User: The target is a DUF416 family protein from Bacteroidales, possibly just one domain of it.

Target sequence: MEKTIEDSILALSPNKQLLFGISCVIRMESFLESYLISLDKRSRFVPISQLTDKVLFNCTLELFNQIETRVSCDDIKLVEQIIPDTDEDGINEAVLAQNAAIALAYCLDFIKENDAKYIGYCAIKLIETADIIALSNKRMSNSDAFISQELAVQKQLLRVIHHMDSGFDLIELNKFKQKIMQLKVEC

Starting minibinder, 88 residues: SAEIDKEVEEILEQLDQKLSRLKEIYKKDGKLASDEAKELGKEVVELKEKVKKLSPSALFIFNMMLEALATSVGQDFEELMELLESYA

This is the structural model for those sequences.
């Protein structure tokens, strides 16, 4: 019987669940950066990048277990303010940026509520991103293969995270981030 | 193709099982030196050679899984690979 993405997420300890969720954000985050650059708002990305790192480092057991230091009202407000409004501007770049920002918001929701469904929502946003890329790229010869590859990468990353020691430190998390940045969703 | 994708998935599933067992051996023995650990190490090296021929992206994931094991056994990636290759 083949495990679903949801089953694989549920098999992880909660700090590893967050690690997978934030990996989805890191793999989409350049879309938000590119969109903000296109609006001449590059400086607005710096605090988002810092929050992404804060969430990543909250995956250490020490920080994960400290409720008072995990998520602030300012963190939530920052993400809410940066989410692109696609109701008036449905261009792909805005939708891809929105998906990245919403996935980060789901990681914050997970930290607050400790409900694995939010990590599943991060994975879904990344699939939606892959779908948009596949549908919008006229030069892509096999769009179904592109989307299936994203599902495979998610399953593979869940295997990687499963084998990581749950007591990983900041050095290990920075190394993980550098590897994840090589797995960004792109054409 | 779909056949290559299936073969890659089978290799990664086998790696998953072998790395889980290597971690158990390390937790019990404090080292990877038993006959079982040596056989598993040989098998991991064989799986690496297979995946390398099939897919560069799958090799990248394979190596991420090996790096996770290396950290779990107190070694860096290069030290772990030297150890496992010495068993092959």

What is the site like?

Expert: It is mostly helical. Binder helix 1 faces the target's polar Gln156, Arg159 and His163, while helix 3 covers its hydrophobic Leu157, Val160, Phe176 and Leu183 and reaches Lys179. All structures and binding effects here are computed, not measured, and may be mistaken.

User: What does Ala68→Met do to the binder?

Expert: Ala68, on helix 3, rests against target His163 and Met164. The variant is predicted to bind far worse. It cannot be placed reliably, perhaps because the longer side chain crowds this spot.

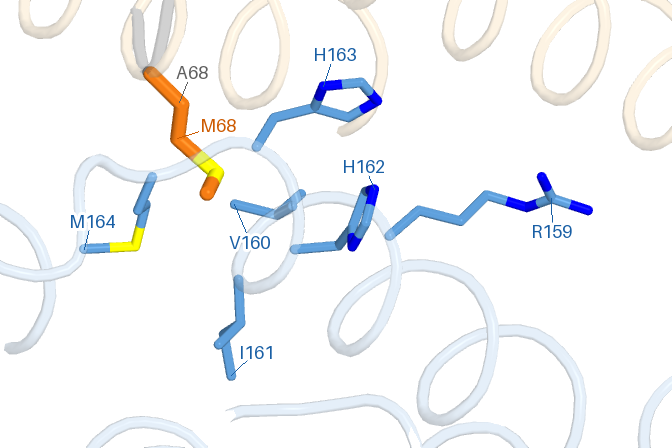
Ala68→Met overlaid on the earlier pose near target His163 and Met164, with the old side chain gray, the new orange and target residues blue. Each close-up shows one of several predicted models, with close polar atoms joined by dashes; some don't hold up in repeat predictions, and the text doesn't count them.

User: And Ser20→Gln?

Expert: Ser20, on helix 1, grazes target His163. The substitution is computed to be unfavorable. No dependable pose emerges; a small side chain may fit here more easily.

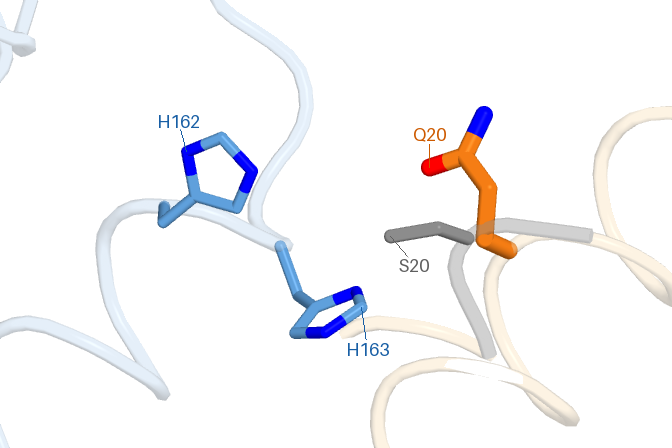
Ser20→Gln beside target His162 and His163.

User: What about Lys23→Leu?

Expert: Lys23, on helix 1, lies against target His163 and hydrogen-bonds to its backbone and side chain. Predicted binding is far worse. The pose is uncertain, plausibly because leucine's side chain cannot make those bonds.

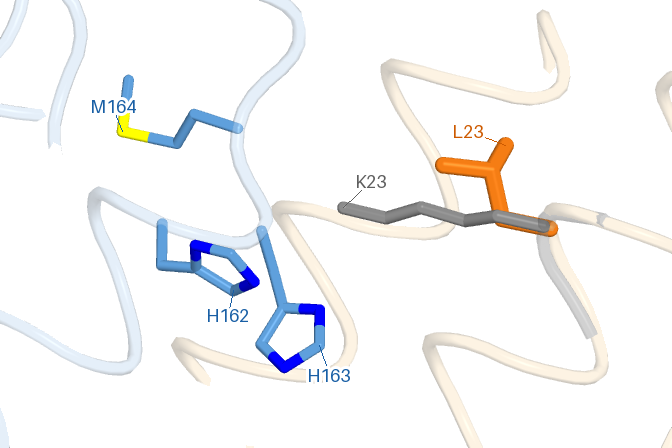
Lys23→Leu overlaid on the earlier pose, with target His162, His163 and Met164.

User: And Lys23→Arg?

Expert: This replaces the same partner of target His163 and is computed to be strongly unfavorable, leaving no reliable placement. Arginine keeps the charge, so lysine's size and bonding geometry probably matter.

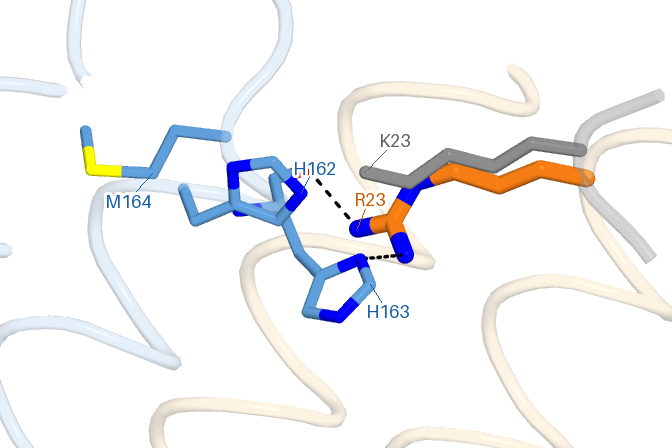
Lys23→Arg with target His162, His163 and Met164.

User: How does Leu19→Val fare?

Expert: Leu19, on helix 1, only brushes target His163. This variant is predicted to bind better and replaces the start as the incumbent, the base for further substitutions. Binder Val19 and Met65 now both press against His163, suggesting that the shorter side chain lets it settle between the helices. Binder Lys23 loses its packing there, and Asp16 its salt bridge to target Arg159.

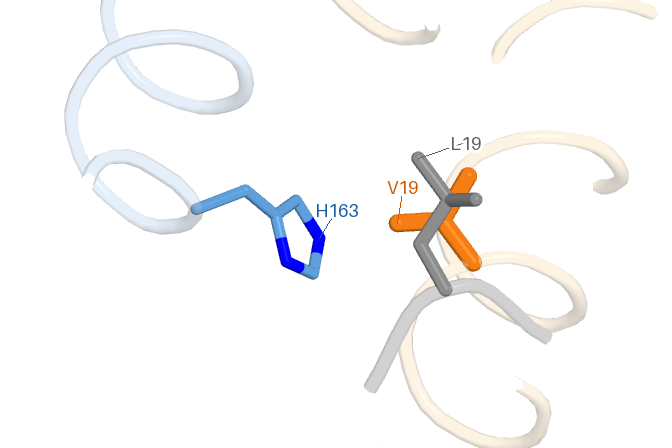
Leu19→Val beside target His163.

User: What about Thr71→Tyr?

Expert: In the incumbent, Thr71 on helix 3 just reaches target Glu172. Tyrosine is computed to be highly unfavorable. The pose is unresolved, and the ring may be too bulky for this edge.

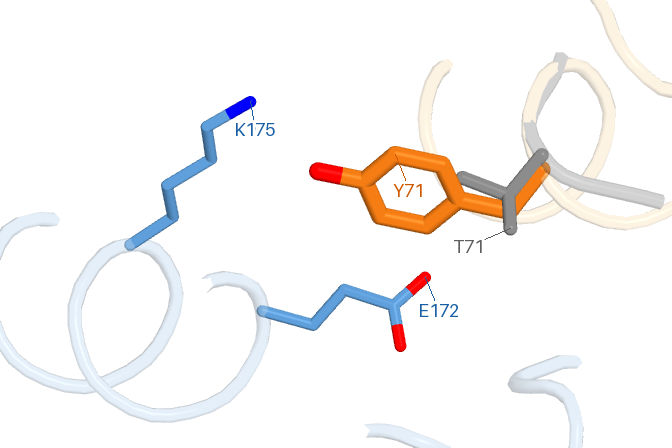
Thr71→Tyr overlaid on the earlier pose, with target Glu172 and Lys175.

User: And Ala2→Leu?

Expert: Ala2, at the start of helix 1, has no lasting target contact. The variant is predicted to bind far better and becomes the incumbent. Leu2 makes a backbone hydrogen bond to target Gln149, and binder Ile4 meets target Ala152. At target His163, binder Ser20 gains a hydrogen bond and Lys23 regains its packing, though Ala68 leaves target Met164. A backbone bond does not require leucine, so the effect may be indirect, through how the helix end sits.

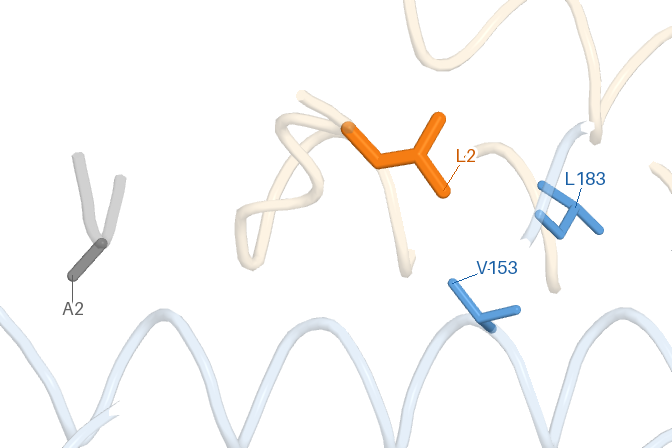
Ala2→Leu, with the old binder overlaid on the new pose, near target Val153 and Leu183.

User: What of Glu9→Asp + Leu12→Ile + Leu15→Met + Asp16→Ile?

Expert: Along helix 1, Glu9 forms a salt bridge with target Arg159, Leu12 contacts target Gln156, and Leu15 skims it. Asp16 touches Arg159 and hydrogen-bonds to target His163. Together these are predicted to bind far worse, with no trustworthy pose. Losing Asp16's polar group could contribute, but no substitution is isolated here.

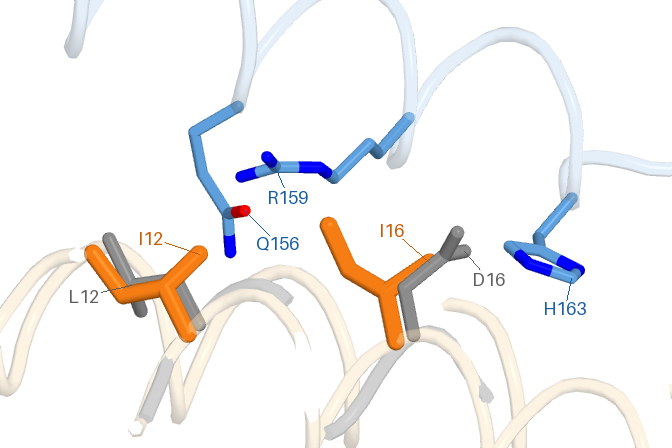
Asp16→Ile and Leu12→Ile overlaid on the earlier pose, with target Gln156, Arg159 and His163.

User: And Glu3→Thr + Ser20→Leu + Lys23→Asp + Met65→Thr?

Expert: Glu3 grazes target Gln149, Ser20 and Lys23 hydrogen-bond to target His163, and Met65 on helix 3 covers target Arg159, Val160 and His163. The set is computed to be strongly unfavorable. Placement is uncertain, probably because several partners of His163 change at once.

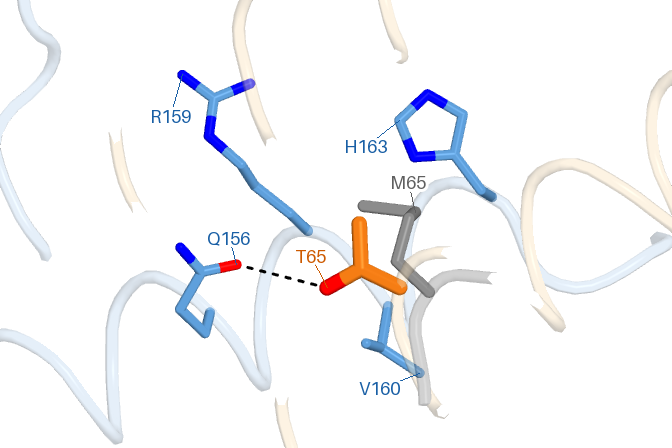
Met65→Thr with target Gln156, Arg159, Val160 and His163.

User: What does Leu12→Ile do alone?

Expert: Leu12 sits against target Gln156. With isoleucine, the design is predicted to bind worse. That contact survives, binder Glu13 and Asp16 gain contacts with target Arg159, and Ala68 returns to target Met164. However, the contacts that binder Leu2, Ile4 and Ser20 gain with Ala2→Leu disappear. Branching near the backbone may nudge helix 1.

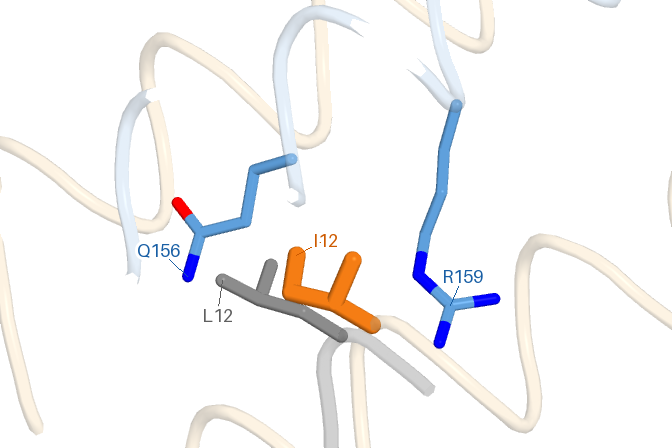
Leu12→Ile with target Gln156 and Arg159.

User: How about Glu13→Asn + Ser20→Thr + Phe60→Leu + Met64→Glu?

Expert: Glu13 brushes target Arg159, and Ser20 bonds to target His163. On helix 3, Phe60 covers target Lys179, Gln182 and Leu183, while Met64 nestles among target Leu157, Phe176 and Lys179. Binding is predicted to be far worse, and the pose is unresolved. A charge in Met64's largely hydrophobic surroundings is a plausible cause, though the other substitutions may share the blame.

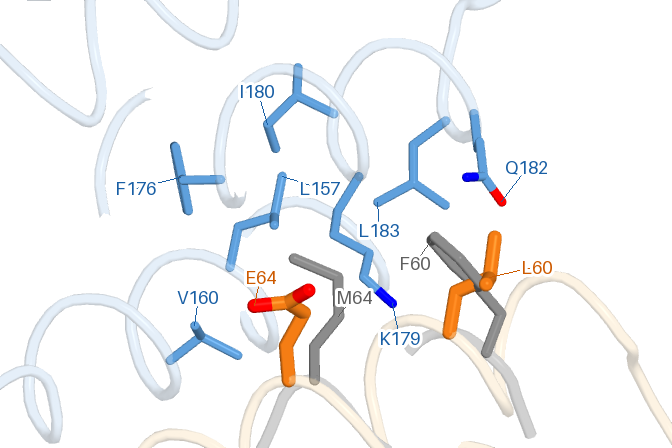
Met64→Glu and Phe60→Leu with target Leu157, Phe176, Lys179 and Leu183.

User: And Phe62→Lys?

Expert: Phe62, on helix 3, has only marginal contact with target Gln156. Lysine is computed to be highly unfavorable, with no dependable pose. So slight a contact does not explain this; the ring may support the binder's own fold.

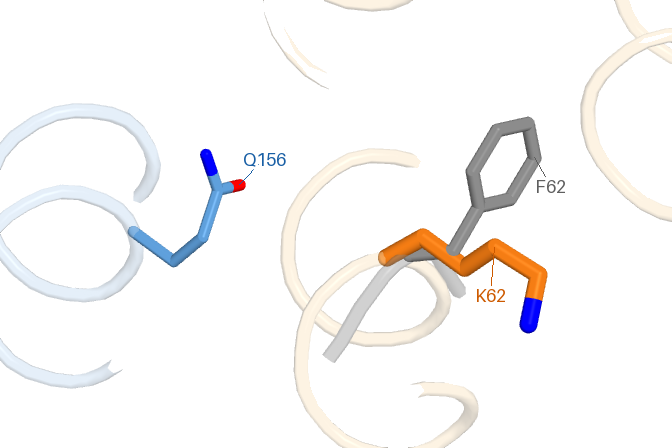
Phe62→Lys near target Gln156.

User: What about Glu13→Ile?

Expert: Glu13, on helix 1, lightly touches target Arg159. The variant is predicted to bind far worse and cannot be positioned reliably. An acid near that arginine may matter even without close contact.

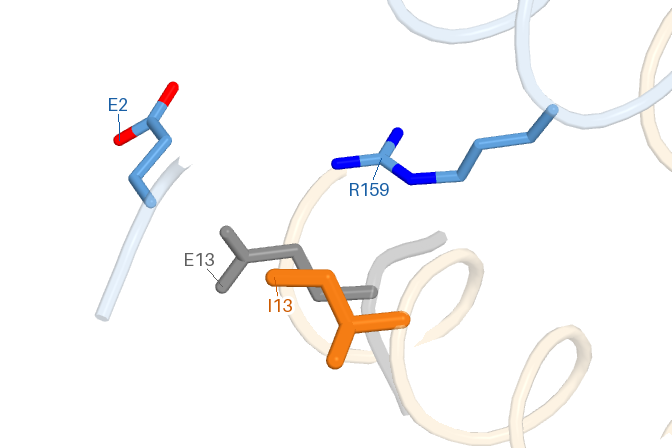
Glu13→Ile with target Glu2 and Arg159.

User: And Gln17→Arg + Val19→Ala + Met65→Leu + Ala68→Leu?

Expert: Gln17 has no stable target partner, and Val19 contacts target His163. Met65 covers target Arg159, Val160 and His163, and Ala68 skims the latter two. The combination is computed to be unfavorable.

The binder shifts, with Leu65 keeping methionine's partners, Leu68 meeting target His163 and Met164, and neither Arg17 nor Ala19 holding a contact. Binder Asp5 bonds to target Ser148, and Leu12 and Asp16 gain contacts with target Arg159, but the Leu2, Ile4 and Ser20 contacts go. Those losses and Val19's may outweigh the gains.

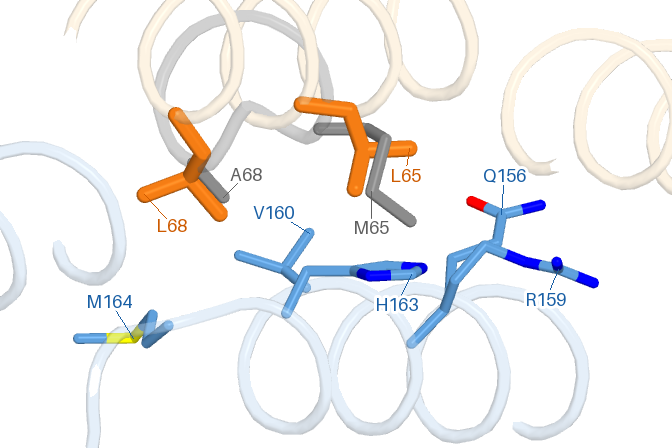
Met65→Leu and Ala68→Leu with target Arg159, Val160, His163 and Met164.

User: How does Leu15→Tyr fare?

Expert: Leu15, on helix 1, scarcely reaches target Gln156. The prediction is far worse binding, with an uncertain pose. The contacts offer no explanation, though tyrosine might disturb packing between the binder's helices.

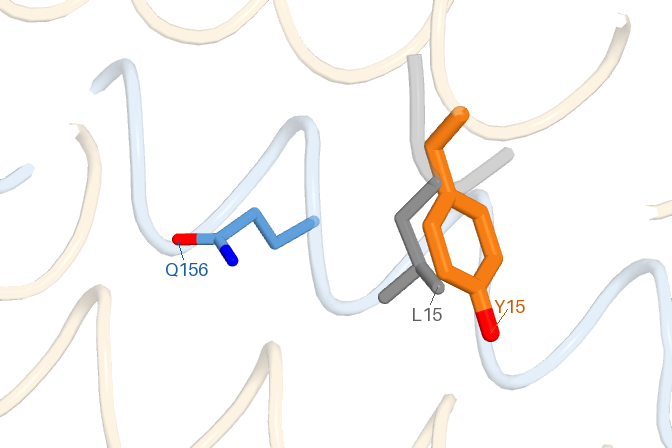
Leu15→Tyr near target Gln156.

User: What about Asp5→Ile + Glu9→Asp + Leu12→Ile + Ser57→Thr?

Expert: Asp5 on helix 1 and Ser57 on helix 3 lack lasting target contacts. Glu9 pairs with target Arg159, and Leu12 lies against target Gln156. This variant is predicted to bind better and becomes the incumbent.

Ile5 spreads over target Ala145, Ser148 and Gln149, Asp9 forms a salt bridge with target Lys155, Ile12 keeps Gln156, and Thr57 grazes target Gln149, Val153 and Leu183. Binder Leu2 trades its hydrogen bond for contact with Ala145, Glu13 and Asp16 engage Arg159 more closely, and the Ile4 and Ser20 contacts lapse. Leu12→Ile is unfavorable alone, so its companions probably compensate, perhaps through the surface Ile5 buries, though none is tested separately.

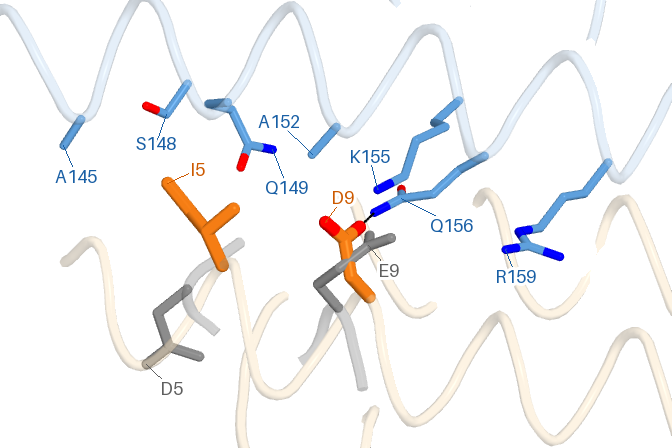
Glu9→Asp and Asp5→Ile with target Ala145, Ser148, Gln149, Lys155 and Arg159.

User: Which design is best overall?

Expert: The incumbent, carrying Ala2→Leu + Asp5→Ile + Glu9→Asp + Leu12→Ile + Leu19→Val + Ser57→Thr, which is predicted to bind far better than the start and has a confidently modelled interface.

Its sequence: SLEIIKEVDEIIEQLDQKVSRLKEIYKKDGKLASDEAKELGKEVVELKEKVKKLSPTALFIFNMMLEALATSVGQDFEELMELLESYA

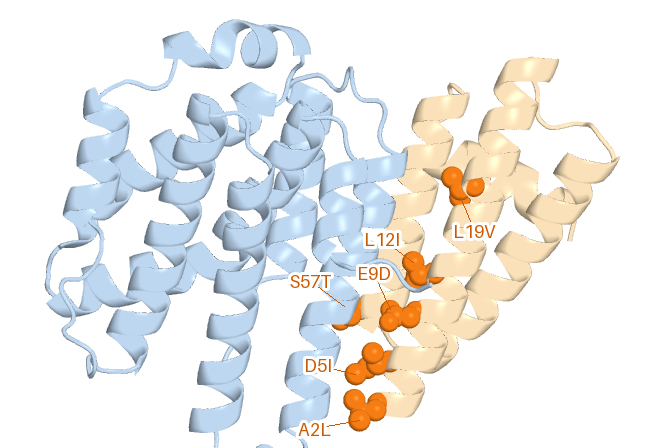
The final complex, with the target pale blue, the binder pale orange and side chains that differ from the start as orange spheres.

User: What does this target want from a binder?

Expert: The predictions favor hydrophobic side chains at binder positions 2 and 5, near target Ala145, and acids at 9, 13 and 16, facing target Lys155 and Arg159. Around target His163, they favor a compact valine at 19, small residues at 20 and 68, and a hydrogen-bonding lysine at 23.

On helix 3, binder Phe60, Ile61, Met64 and Met65 supply the hydrophobic face, while Glu67 pairs with target Lys179. Their roles, like those of positions 5, 9 and 16, rest on modelled contacts or grouped substitutions.

The predictions argue against leucine or arginine at 23, isoleucine at 13, bulk at 68 or 71, tyrosine at 15 and lysine at 62. A position that hardly meets the target is not necessarily free to change.